Researcher: The target is the putative isomerase YddE from Oxalobacteraceae: MIVHLLKCFGAEPGGGNAALVVENDGGSEAERQRFARERQVSACVFIDRQADGMVVLDYFYPHTRSPLCLHATLAAAHVLLTPPGAPATLTVTTAMRGQALQLLRSAEGLFISLAPQPAPAVTVEKYVPSELMGQHMQLLSPPVVASVGSPKLLLEVADRTTLRALRPNLELIADWSALHQVSGCYAYCRTGNNTYEGRNFNHLDPAQEDSATGVAAGALAWHLQRSLSLHQGHVTQQPCLIEVQYSRGEIRVGGMVQGST

The starting binder is a nanobody: ELQLVESGGGLVQAGGSLTVSCAASGFTFSDYNLGWSRQAPGKERELVAAIFTNGRAPYADTVKGRFTISRDNAKNTLYLQMNSLKPEDTAMYYCAAVLDSSYFGDGEPEYYWGQGTQVTVSG

Modelled complex:
């Protein structure tokens, strides 16, 4: 059994979302769930190499198995694609849903291909952003729901200062999101030519704010029809950088993967 | 091993009442947000009510004031009390469970569904 502790999407050395990547465990679903519970790392991904060469990814959080975890997939891509002689691309499948994922290594780094998904048809009334954020909101563009797998209500705010000061009404966000089949809000601002900063609100405990939300970065790039660099995690003190490539209606989400301390 | 089994559906006259229930097993019930969705023939599945781990319970506008969702964590059972039923409430009603979002970061939750119970409102 080989275990890798990796951090994904870090903007700085030692930063990012943690994942355990496990090879050659031979374990059952129950043994894998116990492994994840005992480690209490954000996510675990188990790599199953089948005799025919097929690679299967199986994801576990401490409390449940998951059909897909984007930063853990990026960590697995590091293990699979960066050794000497490894391929530049690899199609893998997920254990729970049999979903095909394309993993890519290029001069620009490691990426996962995502497809845009139909977003729920939601009419966002003018008062909704201010109600969800618990303050008067002056958005720079109309709010929109977009998805590359996890539908997000996208809210464009003026600048970093506004973004970092947000104290949203997390209970109202949860209510609204459940009723409209949306996975929370993603507030963002433009910081440069193709550079943005964002915050994800799909949690009830403020301490559980995500430091890097790759599916939200993908949804934003799809909405904007452009490649972008997205900073996240200032308020969590874990600065992250998510790179998104947009080309020919395809989304590729990537970032740095590094060994943990 | 996670199972959701609905019961209590049936035929009811317009203006009548019905309670559907969902028995759950194979998971820590109190860690999950729960809900009732419905699907009428030829229509998309829609969430009609949810109940969160903290007891907060949002309702769709089409059922607000007529339907009441509740959970009994000691019995691992979810309920939907439906009053003032209308013909347009006729649907297959599905119990759903999803792990509370505080256990996830950049991951996808798995939604678990029951097989459904038919509610038919005549008149």
């Amino acid at each position: 059994m080989i275990v890798h502790l990796l951090k994904c999407f870090g903007a700085e050395p030692g930063g990012g979302n943690a994942a355990l990547v496990v090879e050659n465990d031979g374990g059952s679903e129950a043994e894998r769930q116990r492994f994840a519970r005992e480690r209490q790392v954000s996510a675990c991904v188990f790599i199953d190499r089948q005799a025919d060469g097929m690679v299967v990814l199986d994801y576990f959080y401490p409390h449940t198995r998951s059909p897909l975890c984007l930063h853990a997939t990026l960590a697995a891509a590091h293990v699979l694609l960066t050794p000497p002689g490894a391929p530049a691309t690899l199609t893998v499948t997920t254990a729970m849903r049999g979903q095909a994922l394309q993993l890519l290594r290029s001069a620009e780094g490691l990426f996962i291909s995502l497809a845009p998904q139909p977003a729920p048809a939601v009419t966002v009334e003018k008062y909704v952003p201010s109600e969800l954020m618990g303050q008067h909101m002056q958005l720079l563009s109309p709010p929109v729901v977009a998805s590359v797998g996890s539908p997000k209500l996208l809210l464009e705010v003026a600048d970093r200062t506004t973004l970092r000061a947000l104290r949203p009404n997390l209970e109202l966000i949860a209510d609204w999101s459940a009723l409209h089949q949306v996975s929370g809000c993603y507030a963002y601002c433009r910081t440069g030519n193709n550079t943005y900063e964002g915050r994800n609100f799909n949690h009830l405990d403020p301490a559980q704010e995500d430091s890097a939300t790759g599916v939200a970065a993908g949804a934003l790039a799809w909405h904007l029809q452009r490649s972008l660099s997205l900073h996240q995690g200032h308020v969590t003190q874990q600065p992250c950088l998510i790179e998104v490539q947009y080309s020919r209606g395809e989304i590729r989400v990537g970032g740095m993967v590094q060994g943990s301390t | 091993e996670l199972q959701l089994v609905e019961s209590g559906g049936g035929l009811v006259q317009a203006g009548g009442s019905l309670t559907v229930s969902c028995a759950a097993s194979g998971f820590t019930f109190s860690d999950y947000n729960l809900g009732w969705s419905r699907q009428a023939p030829g229509k998309e599945r829609e969430l009609v009510a949810a109940i969160f781990t903290n007891g907060r319970a949002p309702y769709a506008d089409t059922v607000k004031g007529r339907f009441t969702i509740s959970r009994d964590n000691a019995k691992n059972t979810l309920y939907l009390q439906m009053n003032s039923l209308k013909p347009e409430d006729t649907a297959m009603y599905y119990c759903a469970a999803v792990l509370d979002s505080s256990y996830f970061g950049d991951g996808e939750p798995e939604y678990y569904w029951g097989q459904g119970t038919q509610v038919t409102v005549s008149g």

Where does it sit?

Modeller: Its CDR3 reaches among target loops around Tyr61 and Asn202, with binder Asp106 against target Leu70 and His71. CDR2 lies along the target helix spanning Glu171 to Leu179. Numbering is sequential along each chain, not by antibody convention. All structures and effects on binding here are computed, not measured.

Researcher: The first step is F52M with R56I. Binder Phe52 rests on target Ala174, Asp175 and Ala178, and Arg56 forms salt bridges with target Glu171 and Asp175. Do these mutations make the binder less effective?

Modeller: Yes, far less effective, by prediction. No reliable pose emerges. Losing the positive charge beside an acidic helix is a plausible cause, though neither mutation is isolated.

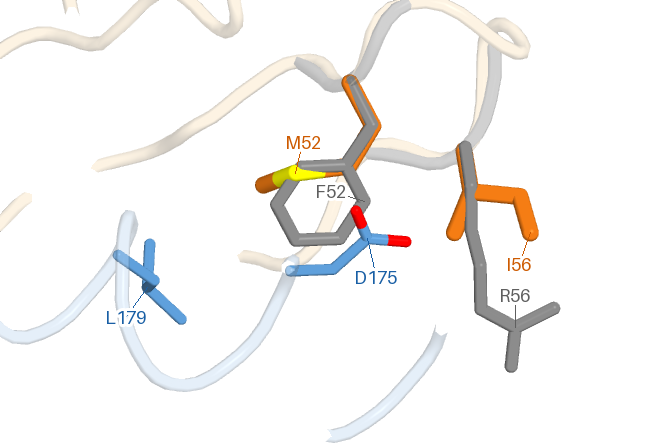
F52M and R56I near target Asp175 and Leu179, with the old binder overlaid on the new pose, old side chains gray, new ones orange and target residues blue. Each close-up shows one of several predicted models, with close polar atoms joined by dashes; some don't hold up in repeat predictions, and the text doesn't count them.

Researcher: Binder Tyr103 touches target His63, Asp106 hydrogen-bonds to the target backbone at Leu70 and His71, and Gly107's backbone bonds to target Tyr61. What do Y103L, D106K and G107Q do to binding?

Modeller: They greatly weaken predicted binding. The placement becomes uncertain; reversing a charge and enlarging its neighbour may disrupt the loop's fit.

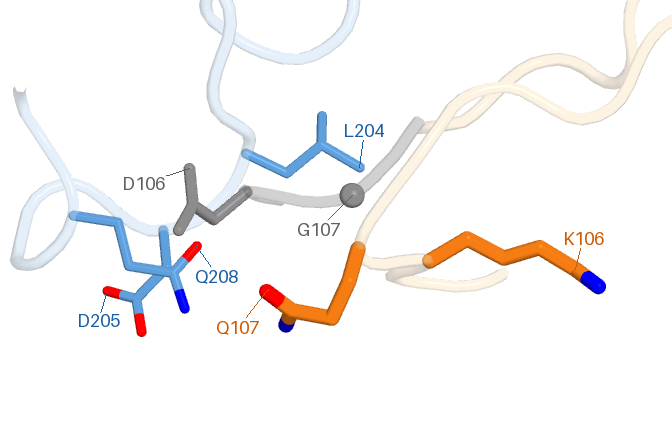
D106K and G107Q, old binder overlaid on the new pose, with target Leu204, Asp205 and Gln208.

Researcher: Binder Ser101 bonds to target Asn202's backbone, and Asp106 lies near the like-charged target Asp210. Is S101N with D106Q better, worse or the same?

Modeller: Worse, in the prediction, and without a dependable pose. Any relief of charge repulsion apparently fails to offset what the pair loses.

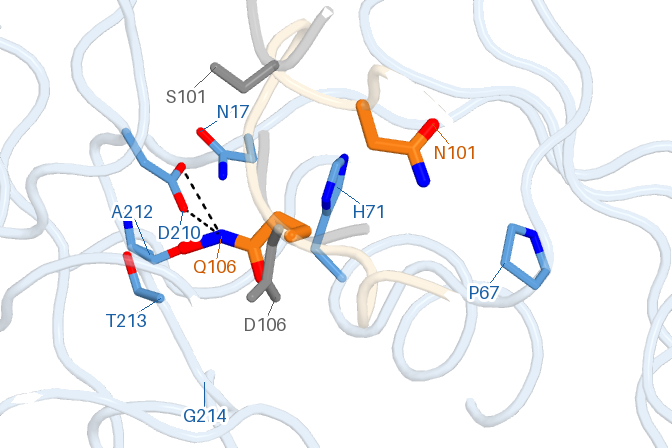
D106Q and S101N with target His71, Asp210 and Thr213.

Researcher: Next come F52V, L99Q and D106L. Binder Phe52 meets the target helix, Leu99 touches target His63 and Thr64, and Asp106 touches target His71 and Thr213. How does this stack up against the working design?

Modeller: Far behind in predicted binding, so the starting sequence stays. Without a trustworthy pose I can only infer a cause, such as leucine's side chain being unable to hydrogen-bond at 106.

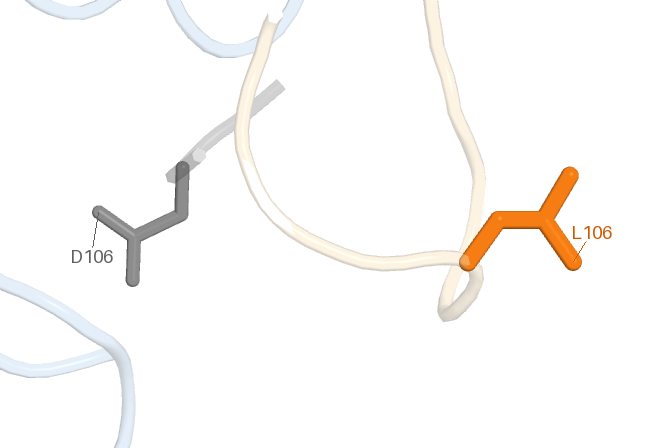
D106L, old binder overlaid on the new pose, with no target residue close enough to draw.

Researcher: Binder Phe104 lies against target Tyr61 and Thr64, while Pro109 only grazes target Pro67 and Arg97. Rank F104Y with P109L against the working design.

Modeller: The variant is predicted to bind far more strongly and becomes the working design. Tyr104 keeps target Tyr61. Leu109 packs against target Gln181 and Val182, and its backbone bonds to target Arg97. Binder Asp106 gains a bond to target Val215's backbone. Replacing proline frees a backbone NH and extends hydrophobic reach, which may help, though the mutations share the credit.

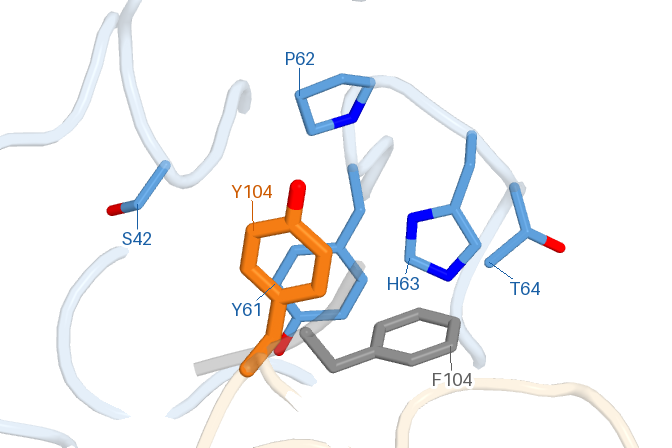
F104Y with target Tyr61, Pro62, His63 and Thr64.

Researcher: Binder Leu99 now skims target Thr64, Gly105 skims target Asp210, and Gly107's backbone bonds to target Tyr61 and Ser150. Do L99W, G105Q and G107T make the binder less effective?

Modeller: No, about equally effective as modelled, and they are not kept. Trp99 packs against target Tyr61 and Thr64, and Gln105 bonds to target Asn17 and Tyr61, but Thr107 loses glycine's bonds. Gains and losses may cancel.

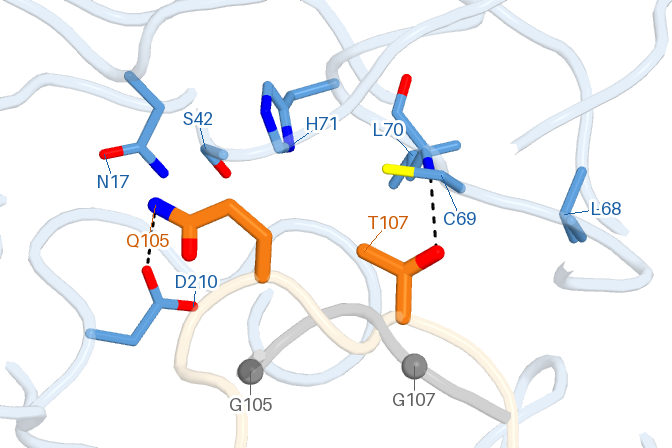
G105Q and G107T with target Asn17, Leu68 and Asp210.

Researcher: Binder Arg56 pairs with the helix's acids, and Glu108 with target Arg97 while also touching target Leu68 and Gly149. What do R56Y and E108Y do?

Modeller: They sharply weaken predicted binding, leaving no clear pose. Removing salt bridges at two separate patches is the likely cost.

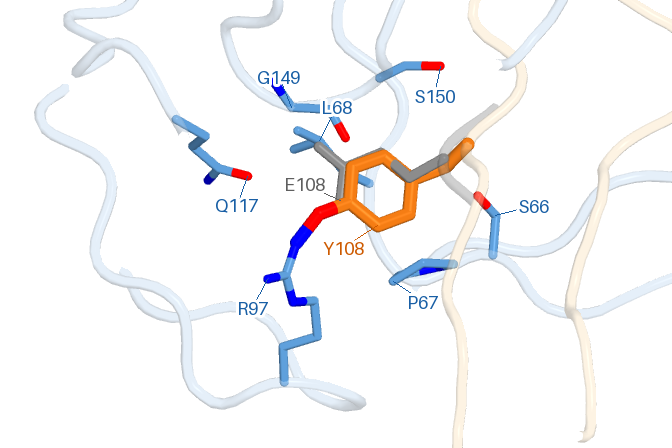
E108Y with target Leu68, Arg97 and Gly149.

Researcher: Take S101T with E108M. Binder Ser101 only brushes target Tyr61, and Glu108 has that same salt bridge. Better, worse or the same?

Modeller: Better, by prediction, and both carry forward. Met108 lies against target Leu68, Gly149 and Val215, while Thr101 makes only glancing contact. A flexible nonpolar side chain may suit this patch better than a charged one, although threonine could contribute.

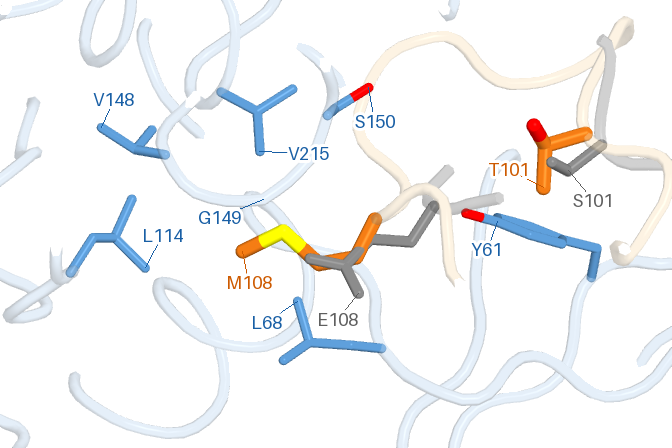
E108M and S101T with target Tyr61, Leu68, Gly149 and Val215.

Researcher: Binder Tyr32 hardly reaches target Met96, Gly107 sits lightly by target Tyr61 and Leu68, and Tyr111 rests on target Gln181. How do Y32M, G107K and Y111P stack up?

Modeller: Far behind the working design in predicted binding. The pose is unresolved. Lysine may crowd the site, or proline may distort the loop.

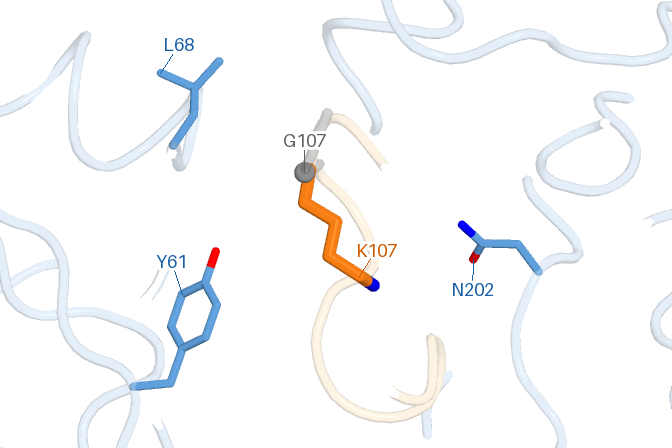
G107K with target Tyr61, Leu68 and Asn202.

Researcher: Binder Arg56 pairs with target Asp175, and Asp106 now bonds to the target backbone at Leu70, His71, Gly214 and Val215. Which binds more strongly, R56S with D106Q or the working design?

Modeller: The working design, by a wide predicted margin. The variant has no convincing placement. Backbone NH groups can cradle a carboxylate, which longer, neutral glutamine may imitate poorly, and serine cannot form the salt bridge.

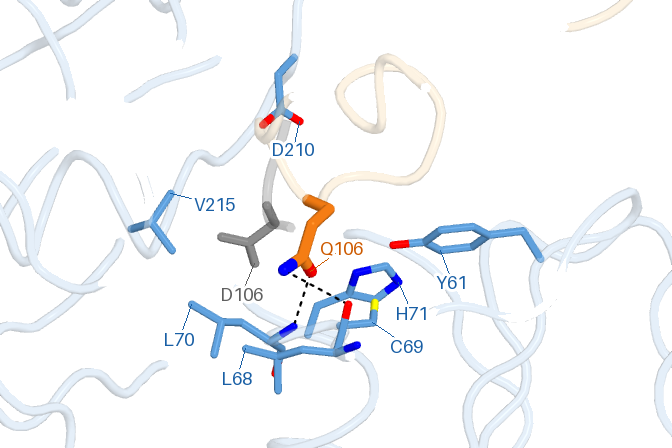
D106Q with target Leu70, His71, Asp210 and Val215.

Researcher: Binder Ser102 just grazes target Asn202 and His203, while Asp106 holds that backbone network. Do S102R and D106T make the binder less effective?

Modeller: Yes, the prediction is far weaker, with no reliable contacts to inspect. Branched, uncharged threonine may fail to replace aspartate, though arginine's bulk could also interfere.

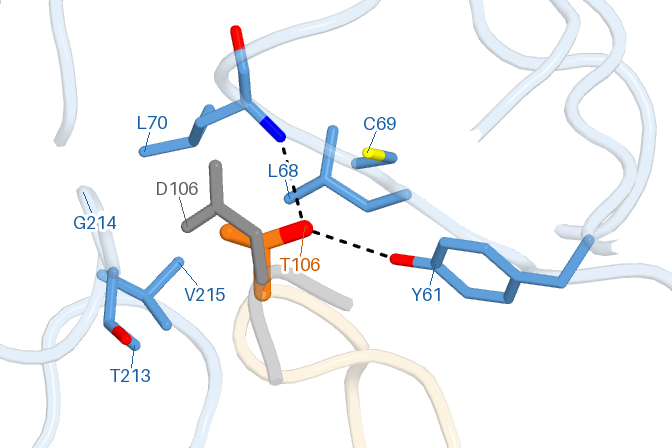
D106T with target Leu70, Thr213, Gly214 and Val215.

Researcher: Binder Asp31 bonds to target Thr64, Tyr104 touches target Tyr61 and Pro62, and Asp106 nestles against target Leu70 and Thr213. What do D31Y, Y104V and D106W do?

Modeller: They greatly weaken modelled binding, and the pose shifts. Val104 still meets target Tyr61, but Tyr31 has no steady contact, Trp106 merely brushes target Ser177 and Ala178, and binder Met108 leaves target Leu68. Tryptophan is probably too large for aspartate's niche.

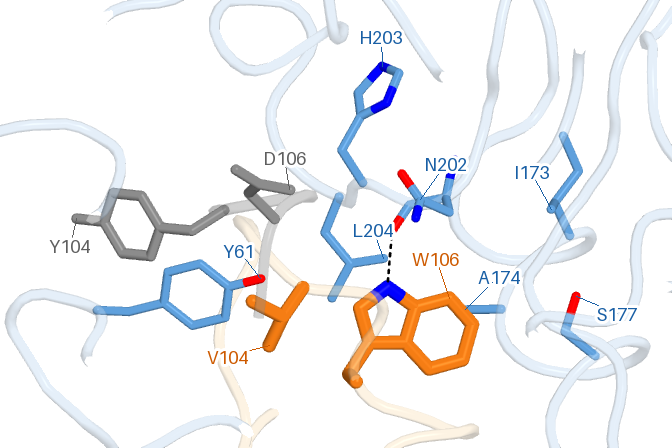
D106W and Y104V, old binder overlaid on the new pose, with target Tyr61, Ser177 and Asn202.

Researcher: Binder Pro58 contacts target Asp175 and Leu179, Leu99 contacts target Thr64, Ser66 and Pro67, and Tyr103 contacts target Gln208. Is P58N with L99Q and Y103T better, worse or the same?

Modeller: Far worse, as predicted, and the pose is uncertain. Exchanging these side chains for more polar ones may sacrifice hydrophobic packing.

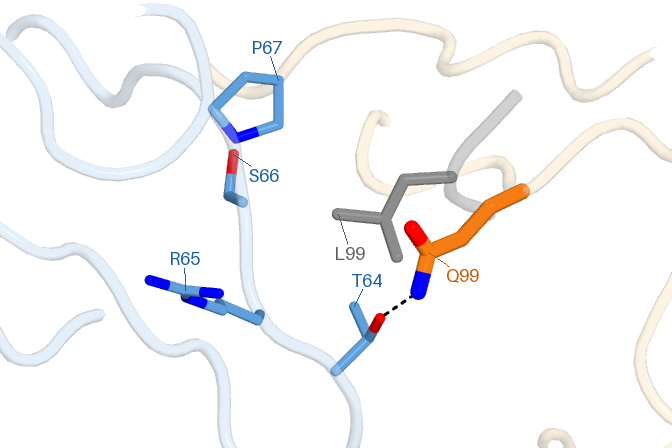
L99Q with target Thr64, Arg65, Ser66 and Pro67.

Researcher: Binder Phe52 meets target Ala174 and Ala178, Tyr103 meets target Gln208, and Gly105 scarcely touches target Asn202 and Asp210. How do F52L, Y103F and G105F stack up?

Modeller: Ahead in predicted binding, and all are kept. Leu52 retains target Ala174, Phe103 lies against target His63, and Phe105 packs against target Ser42 and His71. The new ring plausibly fills space glycine left empty, though its contribution is not isolated.

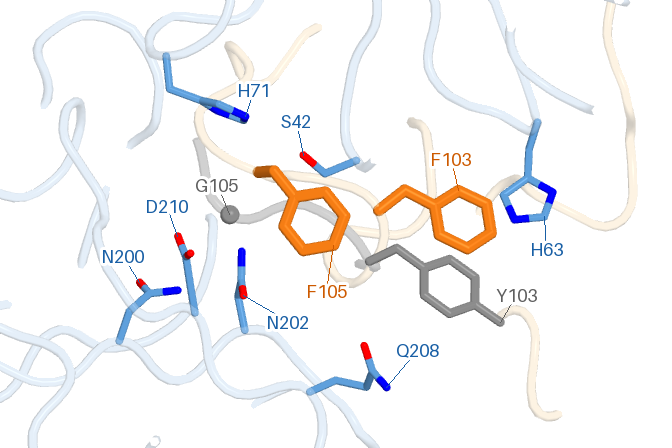
G105F and Y103F with target Ser42, His63 and His71.

Researcher: Which design is best overall?

Modeller: The one carrying F52L, S101T, Y103F, F104Y, G105F, E108M and P109L. Its modelled interface is confident, and it is predicted to bind far better than the start: ELQLVESGGGLVQAGGSLTVSCAASGFTFSDYNLGWSRQAPGKERELVAAILTNGRAPYADTVKGRFTISRDNAKNTLYLQMNSLKPEDTAMYYCAAVLDTSFYFDGMLEYYWGQGTQVTVSG

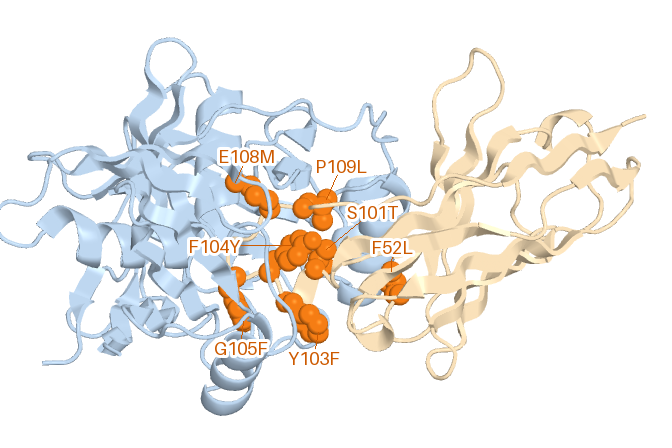
The final complex, target pale blue and binder pale orange, with side chains that differ from the start as orange spheres.

Researcher: What does this target want from a binder?

Modeller: The predictions favor a short carboxylate at binder 106, bonding to target backbone around Gly214 and Val215, and arginine at 56, facing target Glu171 and Asp175. Binder Glu110 adds a salt bridge to target Arg97. Around these they favor nonpolar packing: Leu52 and Pro58 on the target helix, Leu99 by target Thr64, aromatics at 103 to 105, Met108 on target Leu68, and Leu109 by target Pro151 and Val182.

They disfavor replacing binder Asp106 or Arg56, glutamine at 99, and long side chains at 107. Every such variant falls behind, but each carries other mutations too, so these preferences remain inferences.